# Shaping a minibinder against a death-on-curing toxin

The target is a type II toxin-antitoxin system death-on-curing family toxin.

Target sequence: MSSRDSHRWLRHDVVLAVHEAQIAEHGGSTGVRDPGLLESALARAKHAASYTDASVLALAALYALGIIRNHPFVDGNKRTGFVLLELFLDLNGYELDASDSDCYATIVSVASGAMSDDEFTVWVTSHAILRTT

Starting binder: DKIIELLIKIIKMLPFFSPKEIEAAIKFLEDLLANFLEEVEEEEEEEEEDEDEEEDEAIIEALEIFLAYLRVKYRASKSGFFPKILQ

The two are predicted to dock like this:
């Protein structure tokens, strides 16, 4: 048992709130399109932590990948996935050091299938830096 | 879980806050969290068995999540470009 896992993981209710906030601020339709795919997407990071020695940075990438690949929301899957990546990084003392254009191109490439899961994970680990505060 | 529910409500309201309001909230919560952690350390020095530890851990978790989200929002408020284009 590891109490630290409960401190670092993105809770299902927090993820829903983040998605609703993204829709409210930037537009699109609310709602979860597929609750099972949402649960599966969020389980990827916890599963990887349980059965591999995945780094915190790799776990952060899995949050984005899960949402973007599974498309569990009606709208805002790319945006929500990216915010969850940023949130998990910040919780663990990191932030992304990449331009907005690079982030956009990378997320679009992931969503289109042009960038593999492994390539995205390398991108995240290559651009994560320790948070200045 | 009542603390988490409150934080979720606040997260949903944040899209309507100015960057200055978000920055002020970050500073306030950083101070609040530091004070709360100091109180938790005093309880641990008394060698108290896990009586209040679960509540303290939940409060710390909620504050850490909220603070992390505020920092993400603050950085995004400086950009303006990325969120509008990404769907």
């Amino acid at each position: 048992m590891s109490s630290r896992d409960s401190h670092r993981w993105l809770r299902h209710d927090v993820v829903l709130a983040v998605h609703e906030a993204q829709i409210a601020e930037h537009g699109g339709s609310t709602g979860v399109r597929d609750p099972g795919l949402l649960e599966s997407a969020l389980a990827r990071a916890k599963h990887a932590a349980s059965y591999t020695d995945a780094s915190v940075l790799a776990l952060a990438a899995l949050y984005a990948l899960g949402i973007i690949r599974n498309h569990p929301f009606v709208d805002g899957n790319k945006r929500t996935g990216f915010v969850l990546l940023e949130l998990f990084l910040d919780l663990n003392g990191y932030e992304l050091d990449a331009s907005d254009s690079d982030c956009y191109a990378t997320i679009v490439s992931v969503a289109s299938g042009a960038m593999s899961d492994d390539e995205f994970t390398v991108w995240v680990t290559s651009h994560a830096i320790l948070r200045t505060t | 879980d009542k603390i988490i529910e409150l934080l979720i409500k606040i997260i949903k309201m944040l899209p309507f806050f100015s960057p200055k309001e978000i920055e002020a909230a970050i500073k306030f919560l950083e101070d609040l969290l530091a004070n709360f952690l100091e109180e938790v350390e005093e309880e641990e020095e008394e060698e108290e068995e896990d009586e209040d530890e679960e509540e303290d851990e939940a409060i710390i978790e909620a504050l850490e999540i909220f603070l992390a989200y505020l920092r993400v929002k603050y950085r995004a408020s400086k950009s303006g470009f990325f969120p509008k284009i990404l769907q």

Every structure and binding outcome here is a computed prediction, not a measurement.

## The C-terminal loop and the adjoining helix

Binder I85, in the C-terminal loop, rests against target Y104. What does I85L do?

Predicted binding is about the same, so the starting design remains the baseline, the best design so far on which each variant is built. Leucine also lies against target Y104, suggesting that either aliphatic shape suits this ring.

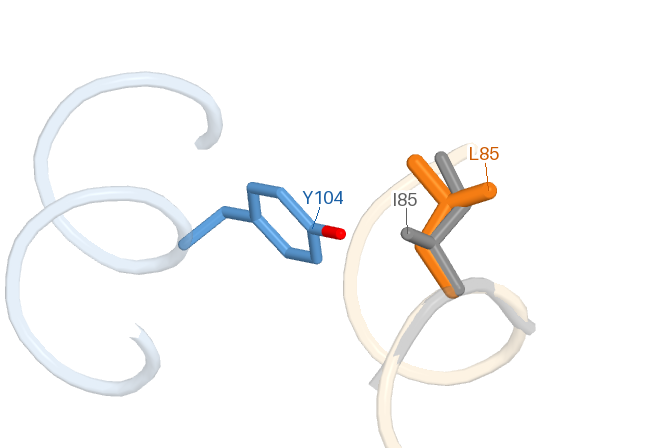
I85L beside target Y104, with the old side chain in gray, the new one in orange and the target in blue. Only one of the repeated predictions is pictured each time, with dashes for its possible hydrogen bonds; the text goes by what most predictions agree on, which may be fewer bonds.

In the same loop, binder P83 touches target H26. How does P83L fare?

It comes out level with the baseline in the prediction and is not kept. Leucine leaves H26 for target R79 and F82, making a backbone hydrogen bond to R79. The gains and the loss may cancel.

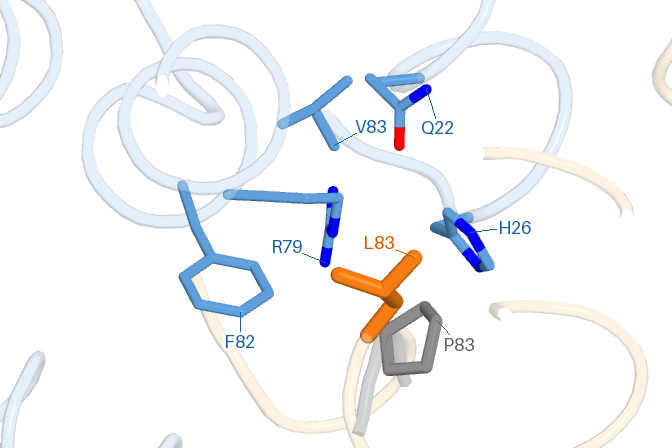
P83L with target H26, R79 and F82.

Binder R71, on helix 3, forms a salt bridge with target D90 and lies against the like-charged target R131, while binder I85 touches target Y104. What follows from R71H/I85V?

This variant is predicted to bind more weakly. Histidine keeps both neighbors but replaces the salt bridge with a hydrogen bond. Valine still meets target Y104, and binder Q87 gains a hydrogen bond with target K78, backbone to backbone. The lost charge pair is a plausible cause, though the two mutations are not separated.

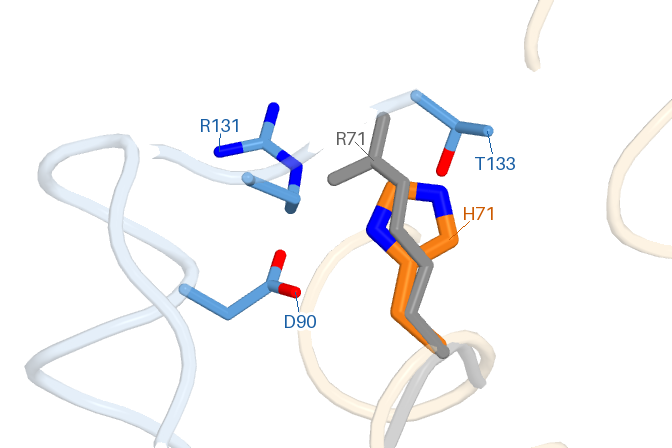
R71H with target D90, R131 and T133.

What if R71Q alone replaces the binder arginine that pairs with target D90?

The result is expected to be a far weaker binder, and it cannot be placed reliably on the target. Glutamine is neutral, as histidine usually is, so both variants suggest that a positive charge beside target D90 is worth any repulsion from target R131.

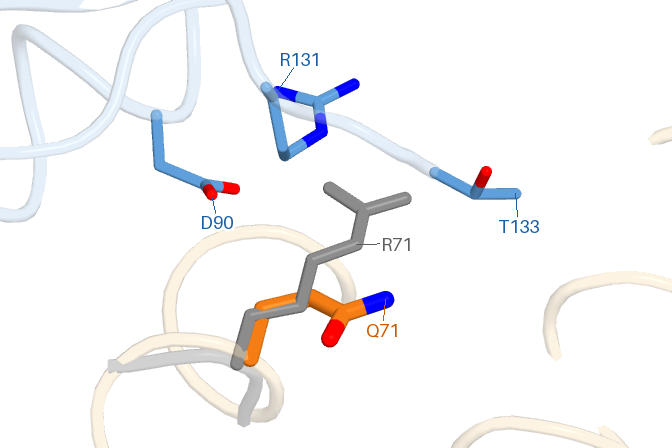
R71Q with target D90, R131 and T133.

Back in the loop, what happens when P83F puts an aromatic ring where binder P83 meets target H26?

Modelled binding hardly changes, and the baseline stands. Phenylalanine keeps H26 and reaches target F82 and V83, while binder P15 loses touch with target A21. Extra hydrophobic contact here seems to bring no net benefit.

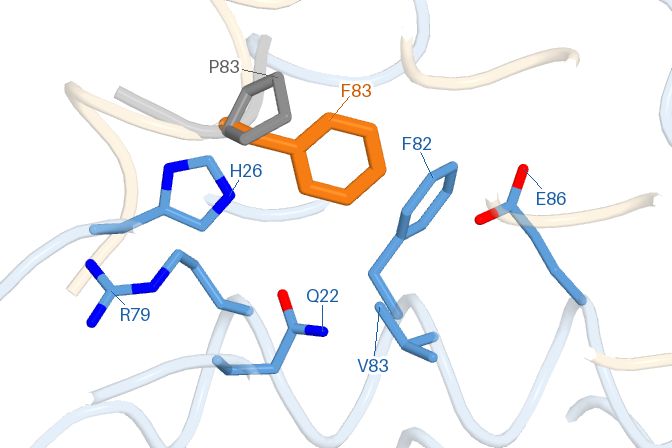
P83F with target H26, F82 and V83.

## Helix 3 and the surface around target D90

Binder A68 sits against target D90 and L91. What is the effect of A68H?

The modelled interface deteriorates sharply, leaving no dependable picture of the complex. A likely explanation is that helix 3 passes too close to the target here to fit a ring in place of a methyl group.

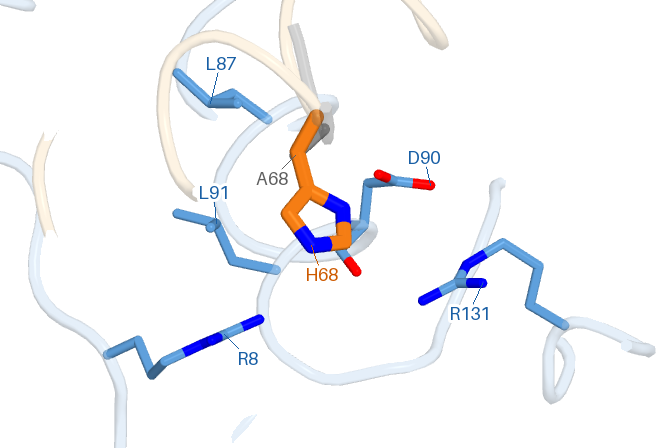
A68H with target L87, D90 and L91.

One turn along, binder V72 leans on target E86. How does V72N compare?

It is predicted to bind much worse, and its contacts are too uncertain to describe. Valine may cover the nonpolar stem of the glutamate, whereas asparagine would bury a polar amide. Asparagine is also a poor helix former, which could contribute.

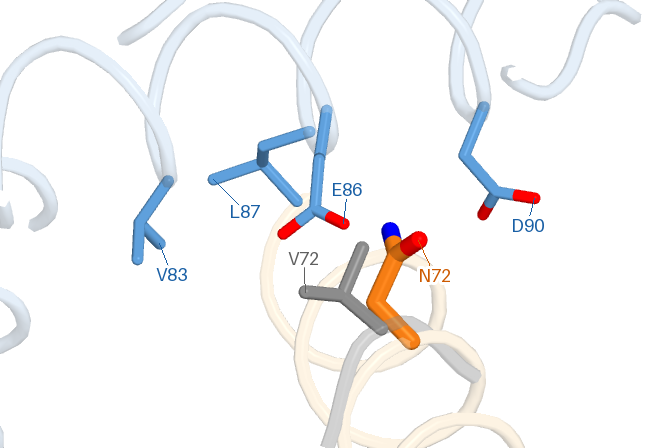
V72N with target V83, E86, L87 and D90.

Binder E64 only grazes target L91. What does E64M change?

The prediction shows no clear difference, so E64 stays. Methionine settles against target R8, but this position probably lies at the rim, where the new contact adds little.

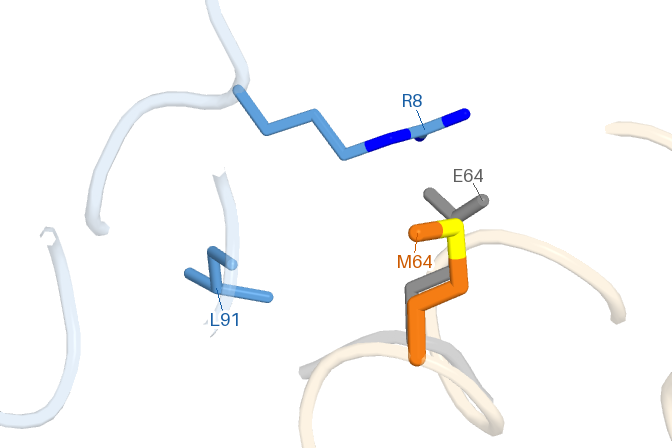
E64M with target R8 and L91.

## The end of the loop

Binder L86 nestles among target K78, R79, Y104 and I107, with a backbone hydrogen bond to R79. How does the site respond to L86F?

The variant comes out behind in the prediction. Phenylalanine touches the same residues, but the hydrogen bond is gone. Its larger, flatter side chain may fit less well and displace the backbone.

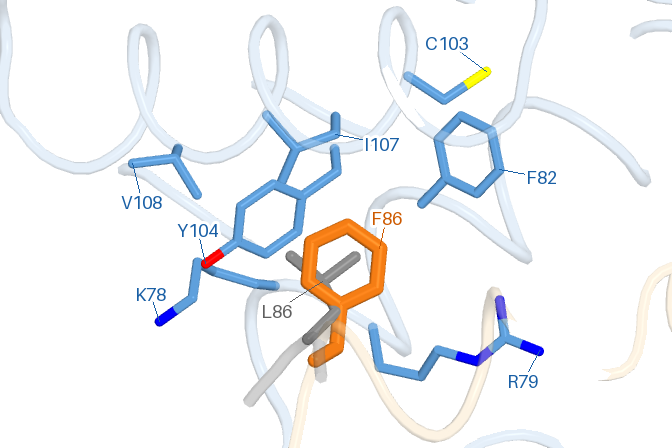
L86F with target K78, R79, Y104 and I107.

## The faces of helices 1 and 3

What does A68N do where the binder's alanine meets target D90 and L91?

It is predicted to bind far more weakly, with no trustworthy bound arrangement. Asparagine is smaller than histidine, yet its amide may still need more room than this site offers.

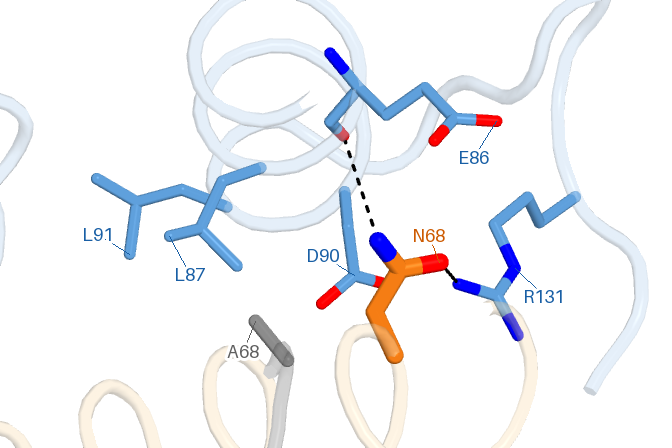
A68N with target L87, D90 and L91.

On helix 3, binder E57 brushes target S3, and binder R75 forms salt bridges with target D90 and E95. Where does E57R/R75A leave the design?

A weaker binder is expected. Neither new residue holds a steady contact with the target, and binder P15 parts from target A21. Removing a positive charge from the acidic patch is the likelier cause, although E57R may share the blame.

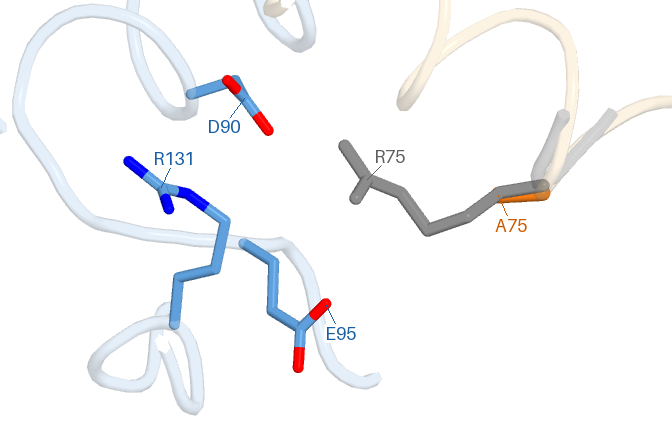
R75A with target D90, E95 and R131.

On helix 1, binder I11 touches target A17. What comes of I11L?

Predicted binding is essentially unchanged, and the mutation is set aside. Leucine reaches target A21 as well as A17, and binder E61 gains a salt bridge with target R11. Binder I4 shifts from target R11 to D13, binder K12 shifts from target A17 to A24, and binder I8 loses target D13. The helix appears to exchange one set of contacts for an equivalent one.

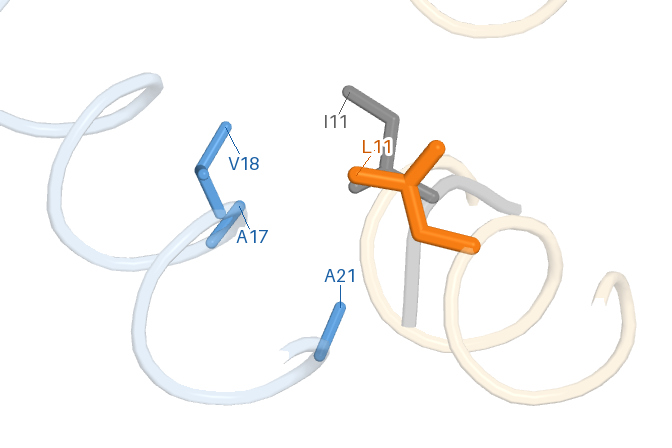
I11L with target A17, V18 and A21.

Binder A68 lies against target D90 and L91, and binder R75 pairs with target D90 and E95. What happens with A68K/R75Y?

This pair falls far behind in the prediction and yields no reliable placement. Lysine may crowd position 68, and tyrosine removes a charge from position 75. Either or both could be responsible.

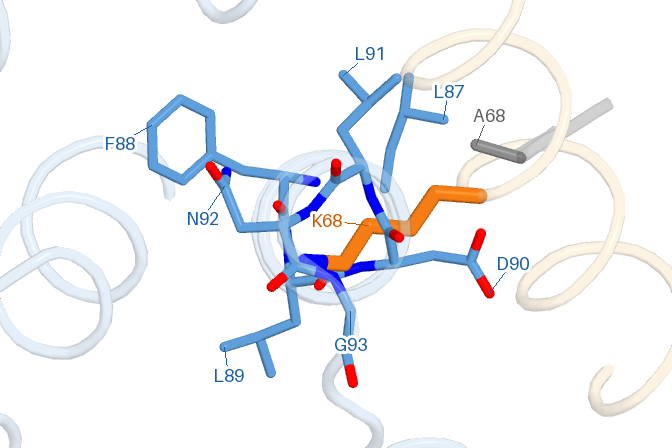
A68K, laid onto the baseline's pose, with target L87, D90 and L91.

Binder E57 makes only glancing contact with target S3. How does E57W fare?

It is expected to bind about as well as the baseline, which stays in place. Tryptophan merely skims target R4, and the backbones of binder Q87 and target K78 form a hydrogen bond. Position 57 seems too peripheral for added bulk to matter.

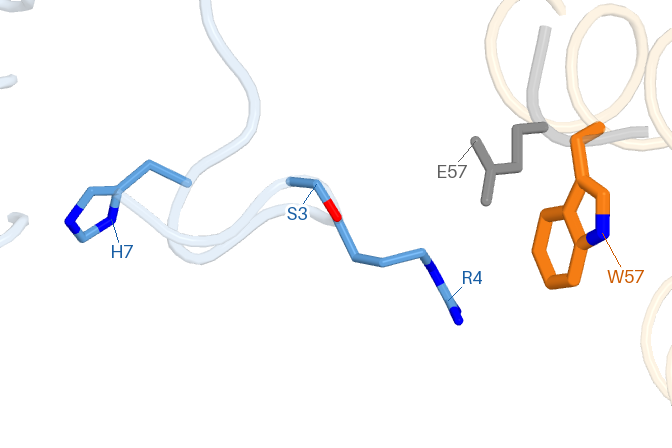
E57W with target S3, R4 and H7.

Binder Y69, on helix 3, lies on target V18 and L87 and hydrogen bonds to target Q22. What does Y69M do?

The variant is predicted to bind more tightly and becomes the new baseline. Methionine keeps both hydrophobic partners without the hydrogen bond, and binder I11 now reaches target V18 too. A slimmer, flexible side chain may let both helices settle around this nonpolar patch, outweighing the lost polar contact.

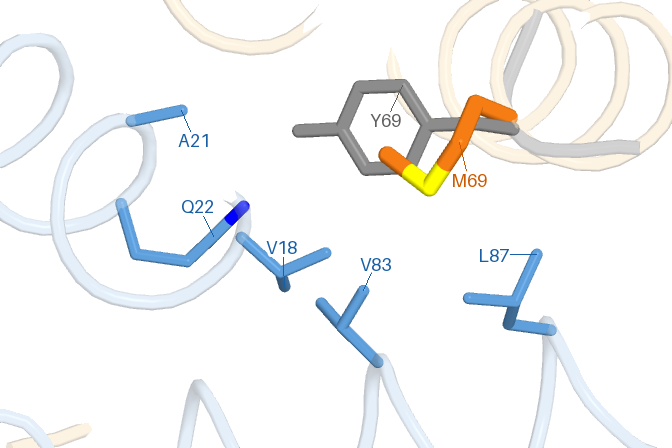
Y69M with target V18, Q22 and L87.

## Where the helices and loop meet the target

Binder P15, on helix 1, touches target A21 and E25, while binder P83 touches target H26. With M69 in place, what is the effect of P15L/P83I?

The modelled interface deteriorates. Leucine keeps target E25 but trades A21 for A24, isoleucine adds target R79 to H26, and binder I11 loses target V18. Since other replacements at position 83 are tolerated, a disturbance of helix 1 by P15L is plausible, though neither mutation is tested alone.

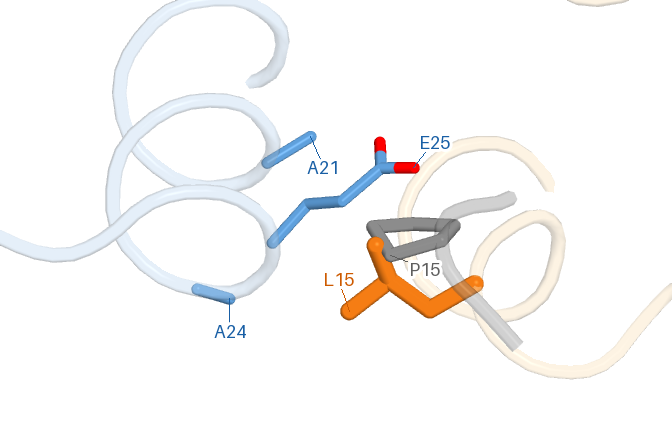
P15L with target A21, A24 and E25.

How does A68S fare where binder A68 abuts target D90 and L91?

Predicted binding holds about steady, so the baseline keeps alanine. Serine preserves both contacts and adds a hydrogen bond to target D90, perhaps just repaying the cost of taking its hydroxyl out of water. Set beside histidine and asparagine, it suggests that size limits this position more than polarity does.

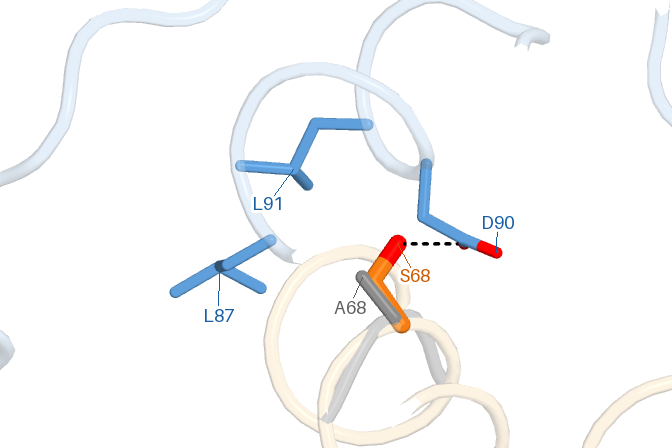
A68S with target L87, D90 and L91.

Binder R75 bridges target D90 and E95, and the binder's F82 sits among the target's F82, D100, C103 and Y104. What results from R75K/F82M?

The variant is predicted to bind about equally well and is not carried forward. Methionine keeps the ring's neighbors, while lysine gives up the salt bridges for a hydrogen bond to the backbone of target L96. Unless the two mutations offset each other, those exact bridges seem dispensable when a positive charge remains.

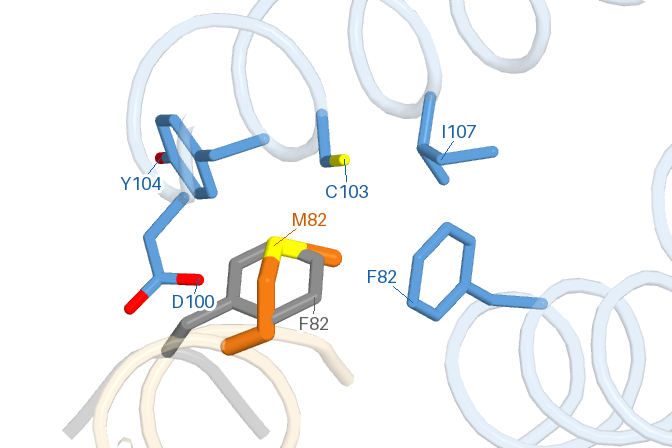
Binder F82M with target F82, D100, C103 and Y104.

Binder I4 rests on target R11, and binder A68 on target D90 and L91. What does I4W/A68S bring?

It is expected to be a stronger binder, and both mutations join the baseline. Tryptophan stays on target R11, serine again adds its hydrogen bond to target D90, and binder I65 loses target V14. Because A68S alone makes little difference, the gain probably comes from I4W or from the combination. A broad indole ring could cover arginine better and attract its charge, although the contacts alone do not establish this.

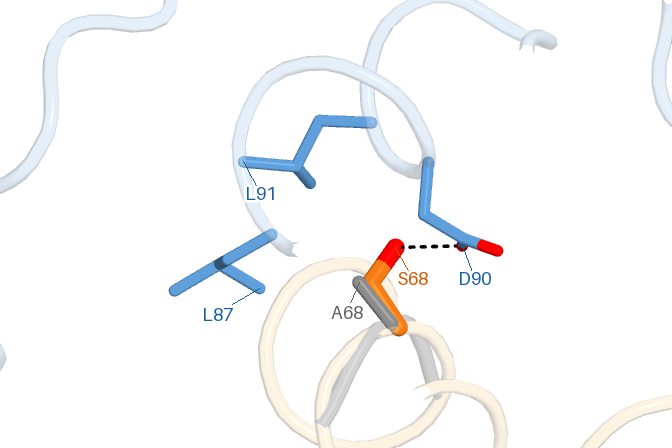
A68S, from I4W/A68S, with target L87, D90 and L91.

## The whole interface

The best design overall carries I4W/A68S/Y69M. It is predicted to bind better than the starting design, and its interface is modelled with confidence.

Final binder: DKIWELLIKIIKMLPFFSPKEIEAAIKFLEDLLANFLEEVEEEEEEEEEDEDEEEDEAIIEALEIFLSMLRVKYRASKSGFFPKILQ

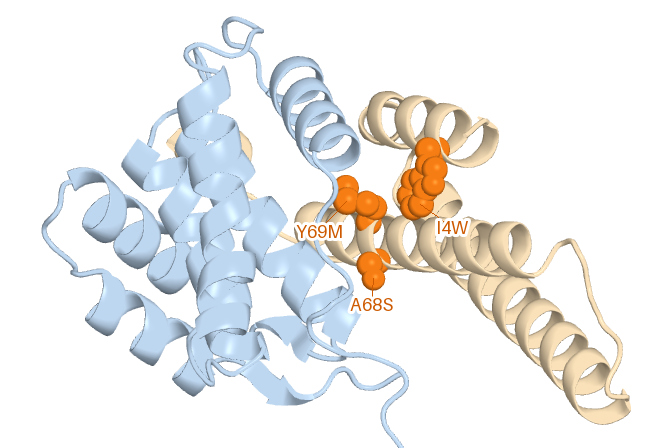
The final complex, with the target in pale blue, the binder in pale orange and the side chains of I4W/A68S/Y69M as orange spheres.

The predictions are most sensitive to the middle of binder helix 3. They favor a small residue, alanine or serine, at position 68 against target D90 and L91, and methionine over tyrosine at 69 against target V18 and L87. They also favor arginine at 71 paired with target D90, valine at 72 on target E86, and probably a positive side chain at 75 near target D90 and E95.

On binder helix 1, the favored design has tryptophan at 4 against target R11, tested only alongside S68. Isoleucine or leucine serves at 11, and proline is the safer choice at 15. In the binder's loop, leucine is preferred at 86, among target K78, R79, Y104 and I107, although its backbone hydrogen bond is absent from the final model and so seems inessential. Binder positions 57, 64, 83 and 85 accept the hydrophobic replacements tried singly, with no predicted gain.

The predictions argue against side chains larger than serine at binder position 68, removing the positive charge at 71 or probably 75, a polar amide at 72, and a bulky ring at 86. Across this target's surface, they favor close fit and well-placed charge over simply adding contacts.